The starting design was a nanobody (VHH) of 125 residues, for which the model found no settled position on the target, a Streptomyces protein containing a polymorphic toxin type 24 domain. All structures and outcomes described here were computed, and none was measured in the laboratory.

The target sequence, possibly a single domain of that protein, was: MPWCGIDLSSATPHSGRFPNSAKPNEVLVRGKHDGSVTAYAVYDDQGLPIKRVDVDPDSKPHGGVPAPHVLETTRNVNPKTGQTFLTWKKMPRPARPDELPQ

The starting nanobody sequence was: QVQLQESGGGLVQAGGSLRLSCAASGHTSSIKLMGWFRQAPGKEREFVGAISFLFDTTSYADSVKDRFTISRDNAKNTVYLEMNNLKPEDTAVYYCAAANRLSTKIRSEGIYAYWGQGTQVTVSS

Residues are numbered sequentially along each chain, without an antibody numbering scheme. All mutations were made in the nanobody, and each variant was built on and compared with the baseline, the best design up to that point.

The first variant, N100S in CDR3, ranked about level with the starting design. The model could now place the nanobody, but the smaller polar side chain only grazed target S9, and the mutation was not retained.

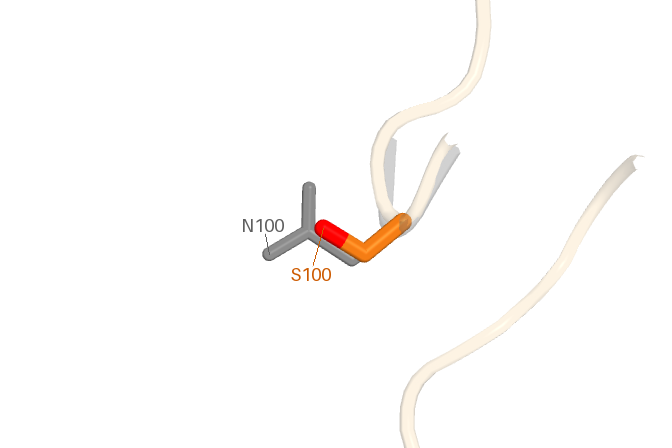
Close-up of N100S, with no target residue near enough to draw; in the close-ups the old side chain is gray, the new one orange and target residues blue. These views use one predicted model apiece and draw its polar contacts as dashes; the discussion ignores those that don't recur across predictions.

S59R, in CDR2, was predicted to bind more weakly than the starting design. It exchanged a small hydroxyl side chain for a long, positively charged one, but neither design had a reliable pose, so no contact could explain the decline.

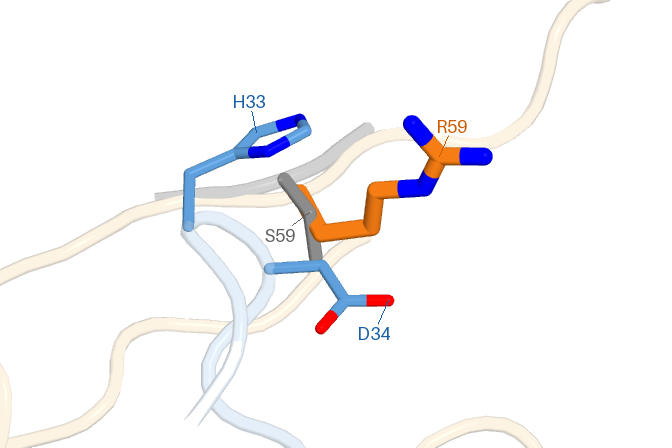
S59R, shown with target H33 and D34.

Combining T57V in CDR2 with N100S was predicted to improve binding, and this variant became the baseline. The complex took on a defined arrangement, with V57 resting against target H33 and S100 again brushing target S9. Valine has the shape of threonine with a methyl in place of the hydroxyl, which may suit the face of a histidine ring. Since N100S alone had changed little, T57V probably supplied the gain, although it was not tested without S100.

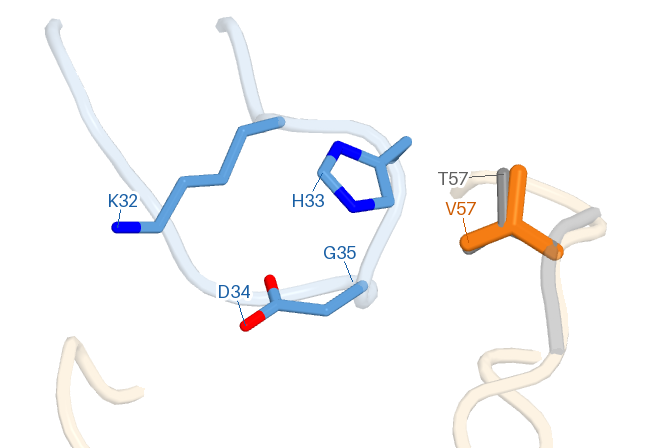
T57V, shown with target K32, H33, D34 and G35.

S59R was tried again on this baseline and ranked far lower. S59 had lain against target D34, whereas the arginine variant could not be placed with confidence. A nearby acidic residue might seem to invite arginine, but the result suggested that there was too little room for it.

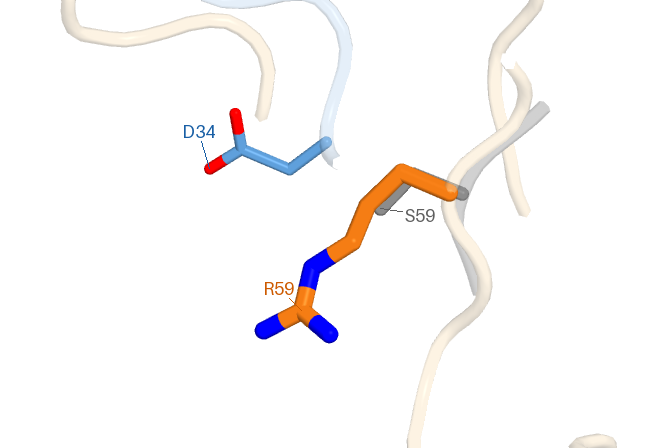
S59R on the updated baseline, shown with target D34.

With K105R in CDR3, predicted binding was essentially unchanged, and lysine was kept. Both side chains are long and positive, and each made only glancing contact with target Q102.

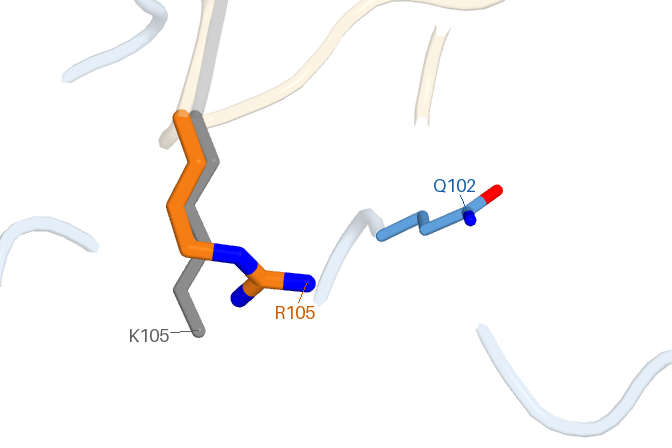
K105R, shown with target Q102.

The CDR2 mutation F55D was predicted to destabilize the complex severely. The phenylalanine had covered target P13, the strand residues V29, R30 and G31, and G35 and V37 beyond them; with aspartate, no dependable pose remained. Proline, valine and glycine offer a largely nonpolar surface to an aromatic ring. A short carboxylate would cover little of it and be costly to strip of water, even with target R30 close by.

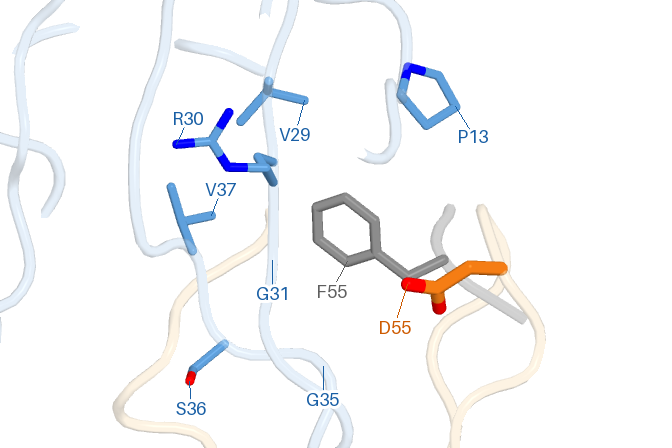
The F55D variant laid onto the baseline pose, with target P13, V29, R30, G31, G35 and V37 among the residues drawn.

I106R, in CDR3, made the nanobody much less likely to bind, by the model. Isoleucine had packed against target D34 and S36, and its replacement left the binding mode unresolved. As at nanobody position 59, an arginine near target D34 brought no benefit, perhaps because the close fit against this loop could not accommodate its length.

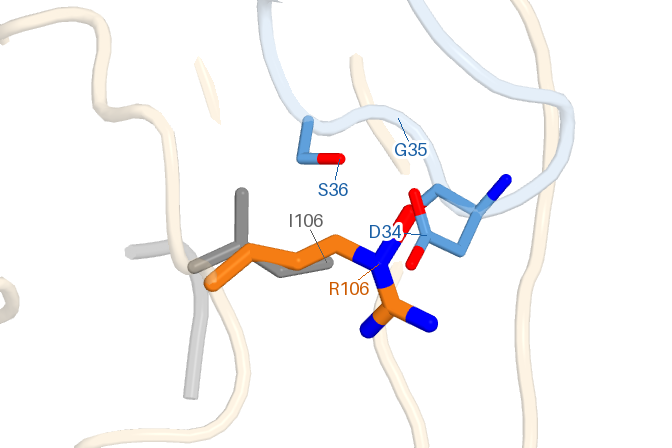
I106R, shown with target D34, G35 and S36.

At the same position, I106V was predicted to bind more tightly and was carried forward. Valine, one carbon smaller than isoleucine, kept the contacts with target D34 and S36 and added G35, while nanobody T104 gained a backbone hydrogen bond to target S36. The shorter side chain plausibly let CDR3 settle closer to the loop, a reading consistent with the arginine result.

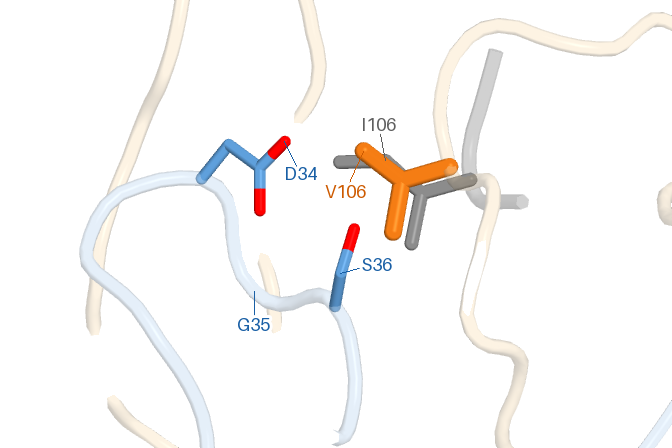
I106V, shown with target D34, G35 and S36.

V57Y was predicted to impair binding greatly. Valine had sat against target H33, but the model found no convincing placement for the tyrosine variant. Although tyrosine can stack with histidine, its ring was probably too bulky here, where a compact nonpolar group had fitted.

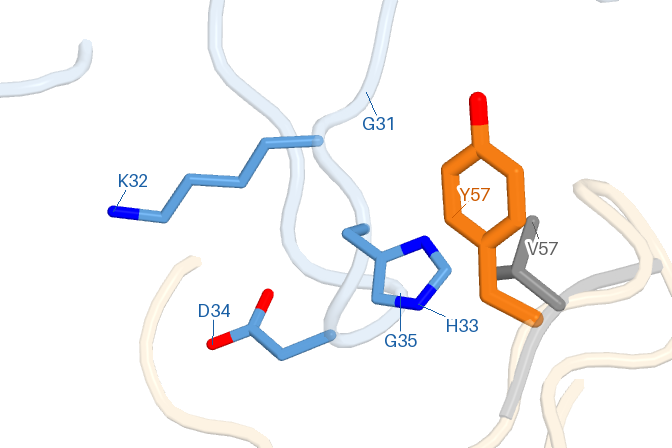
V57Y, shown with target residues G31 to G35.

The paired CDR2 mutations S52D and S59T ranked far below the baseline. S52 had lightly touched target G35, and S59 had both packed on target D34 and hydrogen-bonded to its backbone. The variant had no well-defined pose. Aspartate may have been repelled by target D34, or the extra methyl of threonine may have crowded the hydrogen bond, but the two effects could not be separated.

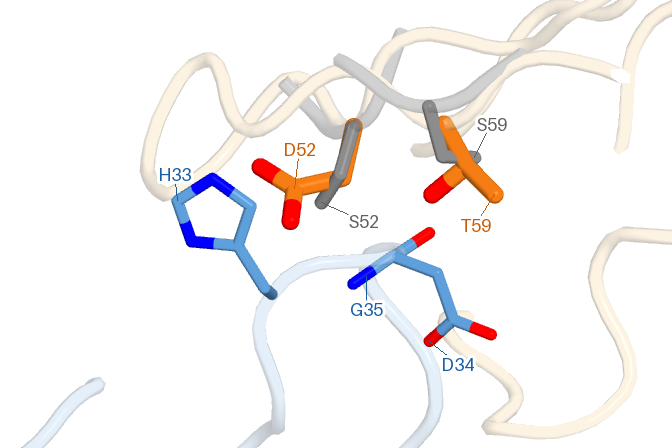
The S52D and S59T variant laid onto the baseline pose, with target H33, D34 and G35.

R101K, in CDR3, made no appreciable difference to predicted binding and was not adopted. Arginine had packed on target W3 and D7 and formed a salt bridge with D7, whereas lysine merely skimmed target Q102. Those interactions apparently contributed little on balance, as can happen with salt bridges that compete with water.

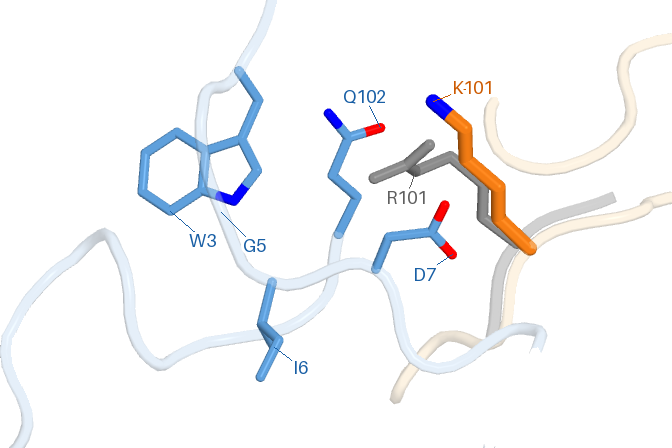
R101K, shown with target W3, G5, I6, D7 and Q102.

The CDR1 variant K32H also ranked alongside the baseline, which stayed in place. Histidine reproduced both the packing of lysine on target S9 and its hydrogen bond to the backbone there, so a long, charged side chain did not seem necessary.

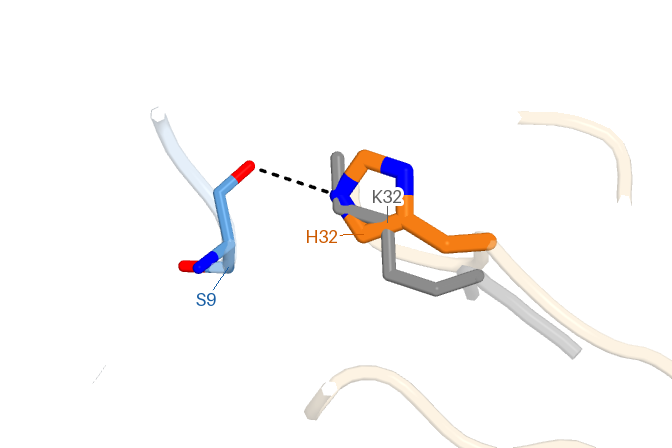
K32H, shown with target S9.

L54F, in CDR2, was predicted to stabilize the complex substantially and became the new baseline. Leucine had reached only target P13, while phenylalanine spread across A11, T12, P13 and V29. The broader, flat ring probably buried more of this mostly nonpolar patch, next to the surface covered by nanobody F55. The rest of the interface adjusted as well: T104 gained packing on target P101 and V106 a backbone hydrogen bond to target S36, while V57 lost contact with target H33 and L102 with target V29.

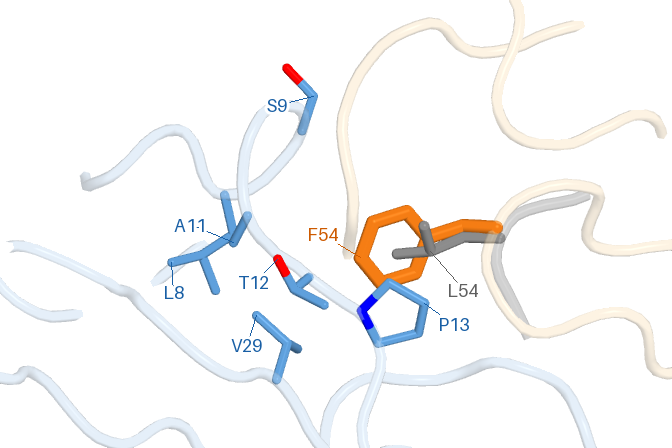
L54F, shown with target L8, S9, A11, T12, P13 and V29.

Making F54S together with the CDR3 mutation L102R gave a variant predicted to bind far more weakly. F54 had covered the patch around target P13, and L102 had packed on target L8 and V37. With a small polar residue and a charged one in their places, the model could no longer position the nanobody reliably. The loss of nonpolar packing was a likely cause, though this variant could not show how much each mutation cost.

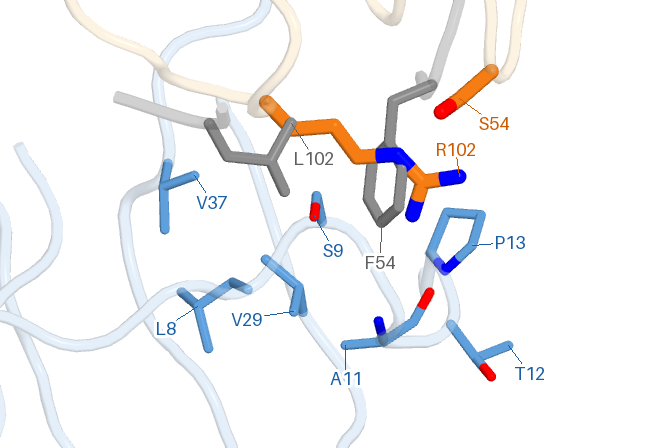
The F54S and L102R variant laid onto the baseline pose, with target L8, A11, T12, P13, V29 and V37 among the residues drawn.

Another pair, L102G and I111R in CDR3, ranked much lower than the baseline. A pose survived, but glycine made only faint contact with target V37, P101 and Q102, while R111 packed on target Q102 as isoleucine had. Nanobody F54 shifted from target T12 and P13 toward L8, and R101 lost its salt bridge. New hydrogen bonds from S59 and R101 to the backbone of target D34 and G5, respectively, evidently did not compensate. The contacts pointed toward the missing leucine, without isolating it.

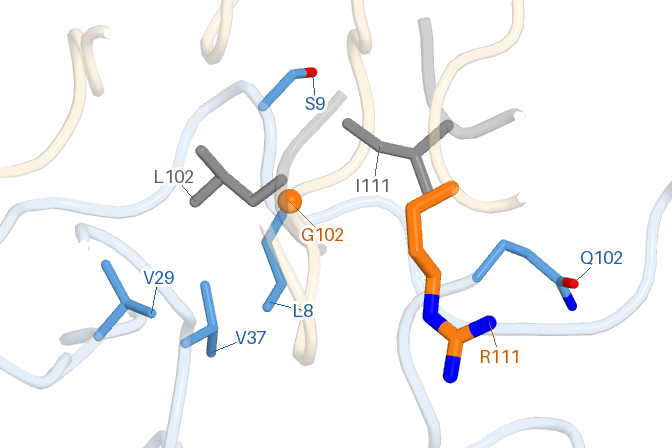
L102G and I111R, shown with target L8, S9, V29, V37 and Q102.

On its own, L102K was predicted to impair binding sharply. The packing of leucine on target L8 and V37 gave way to an uncertain pose. Lysine has a hydrocarbon stem, but it ends in a charge that these aliphatic residues cannot satisfy, which probably made it a poor substitute.

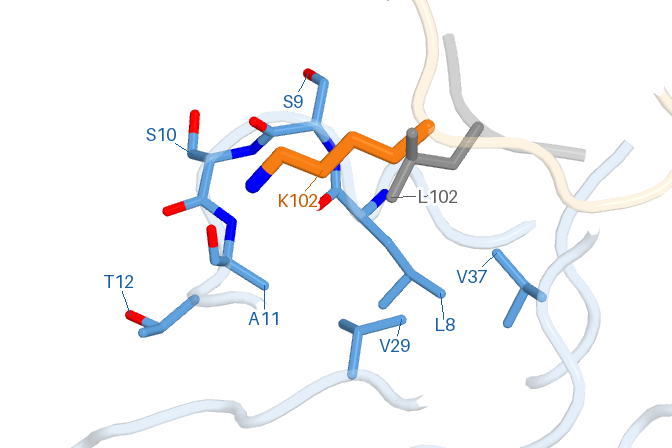
The L102K variant laid onto the baseline pose, with target L8, V29 and V37 among the residues drawn.

M34V, in CDR1, left the ranking practically where it was and was set aside. Neither residue made consistent contact with the target, as expected of a position that usually points into the nanobody core.

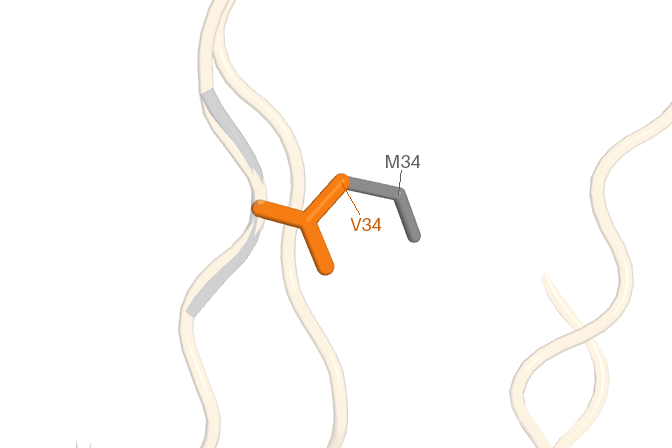
M34V, with no target residue near enough to draw.

L102G as a single mutation was much less likely to bind, according to the model. Glycine scarcely touched target L8, V37, P101 and Q102. Nanobody F54 again left target T12 and P13, this time for S9, and T104 lost target P101, although R101 gained a hydrogen bond to the backbone of target G5. Removing the leucine was thus sufficient for a large predicted loss, leaving the effect of I111R in the earlier pair unknown. L102 appeared both to fill a hydrophobic site and to help hold its neighbors in position.

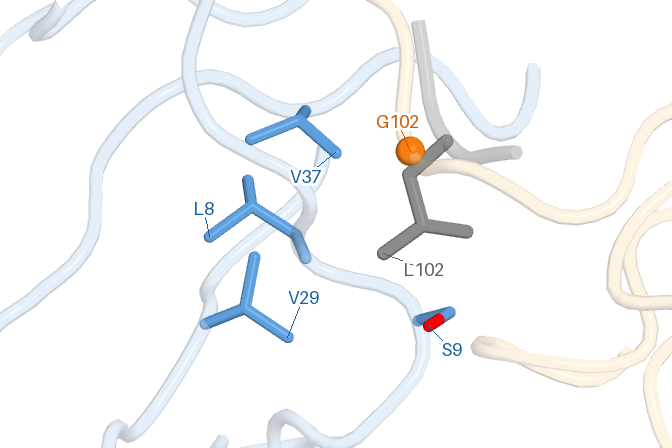
L102G, shown with target L8, S9, V29 and V37.

For K32S, the predicted change in binding was negligible, and the baseline was kept. Lysine had packed on target S9, whereas serine had no lasting contact with the target. Together with K32H, this suggested that the contact was dispensable.

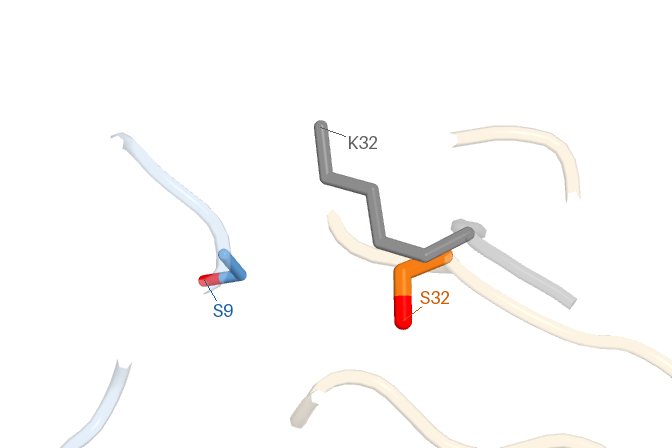
K32S, shown with target S9.

The best design overall carried L54F, T57V, N100S and I106V. It ranked far higher than the starting design and, unlike it, had a confidently predicted interface.

Its sequence was: QVQLQESGGGLVQAGGSLRLSCAASGHTSSIKLMGWFRQAPGKEREFVGAISFFFDVTSYADSVKDRFTISRDNAKNTVYLEMNNLKPEDTAVYYCAAASRLSTKVRSEGIYAYWGQGTQVTVSS

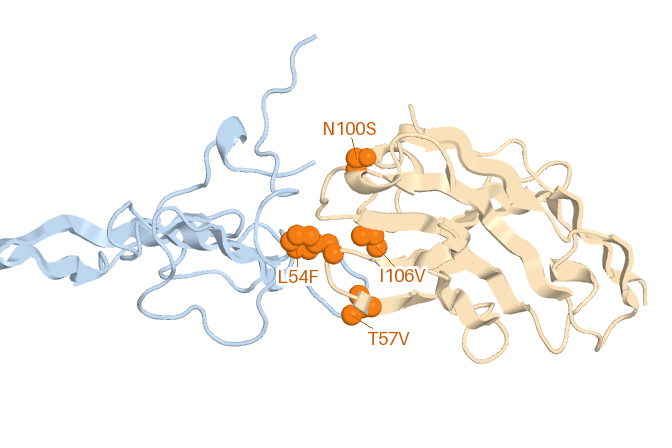
The whole final complex, with the target in pale blue, the nanobody in pale orange and the side chains that differ from the start as orange spheres.

Taken together, the predictions favored a binder that covers the target's nonpolar surface with CDR2 and CDR3. They favored phenylalanine at nanobody position 54, over target A11, T12, P13 and V29, and again at position 55, over target P13, V29 to G31, G35 and V37. Position 102 called for a hydrophobic side chain, with leucine against target L8 and V37 the best of those tried. The modelled complex also held CDR3 through backbone hydrogen bonds, from S103 to target V37 and Q102, from T104 to target S36 and Q102, and from V106 to target S36, although nanobody positions 103 and 104 were never varied.

Around the target loop from H33 to S36, the predictions favored compact side chains: valine at nanobody position 106, serine at 59, and valine at 57, though its contact with target H33 did not persist. Nanobody positions 32, 34, 100, 101 and 105 tolerated the substitutions tried, even when a salt bridge was lost. The changes to avoid, by the model, were charged residues at positions 55 and 102, removal of the side chain at 102, and bulky residues at 57, 59 and 106, including arginine placed near the acidic target D34.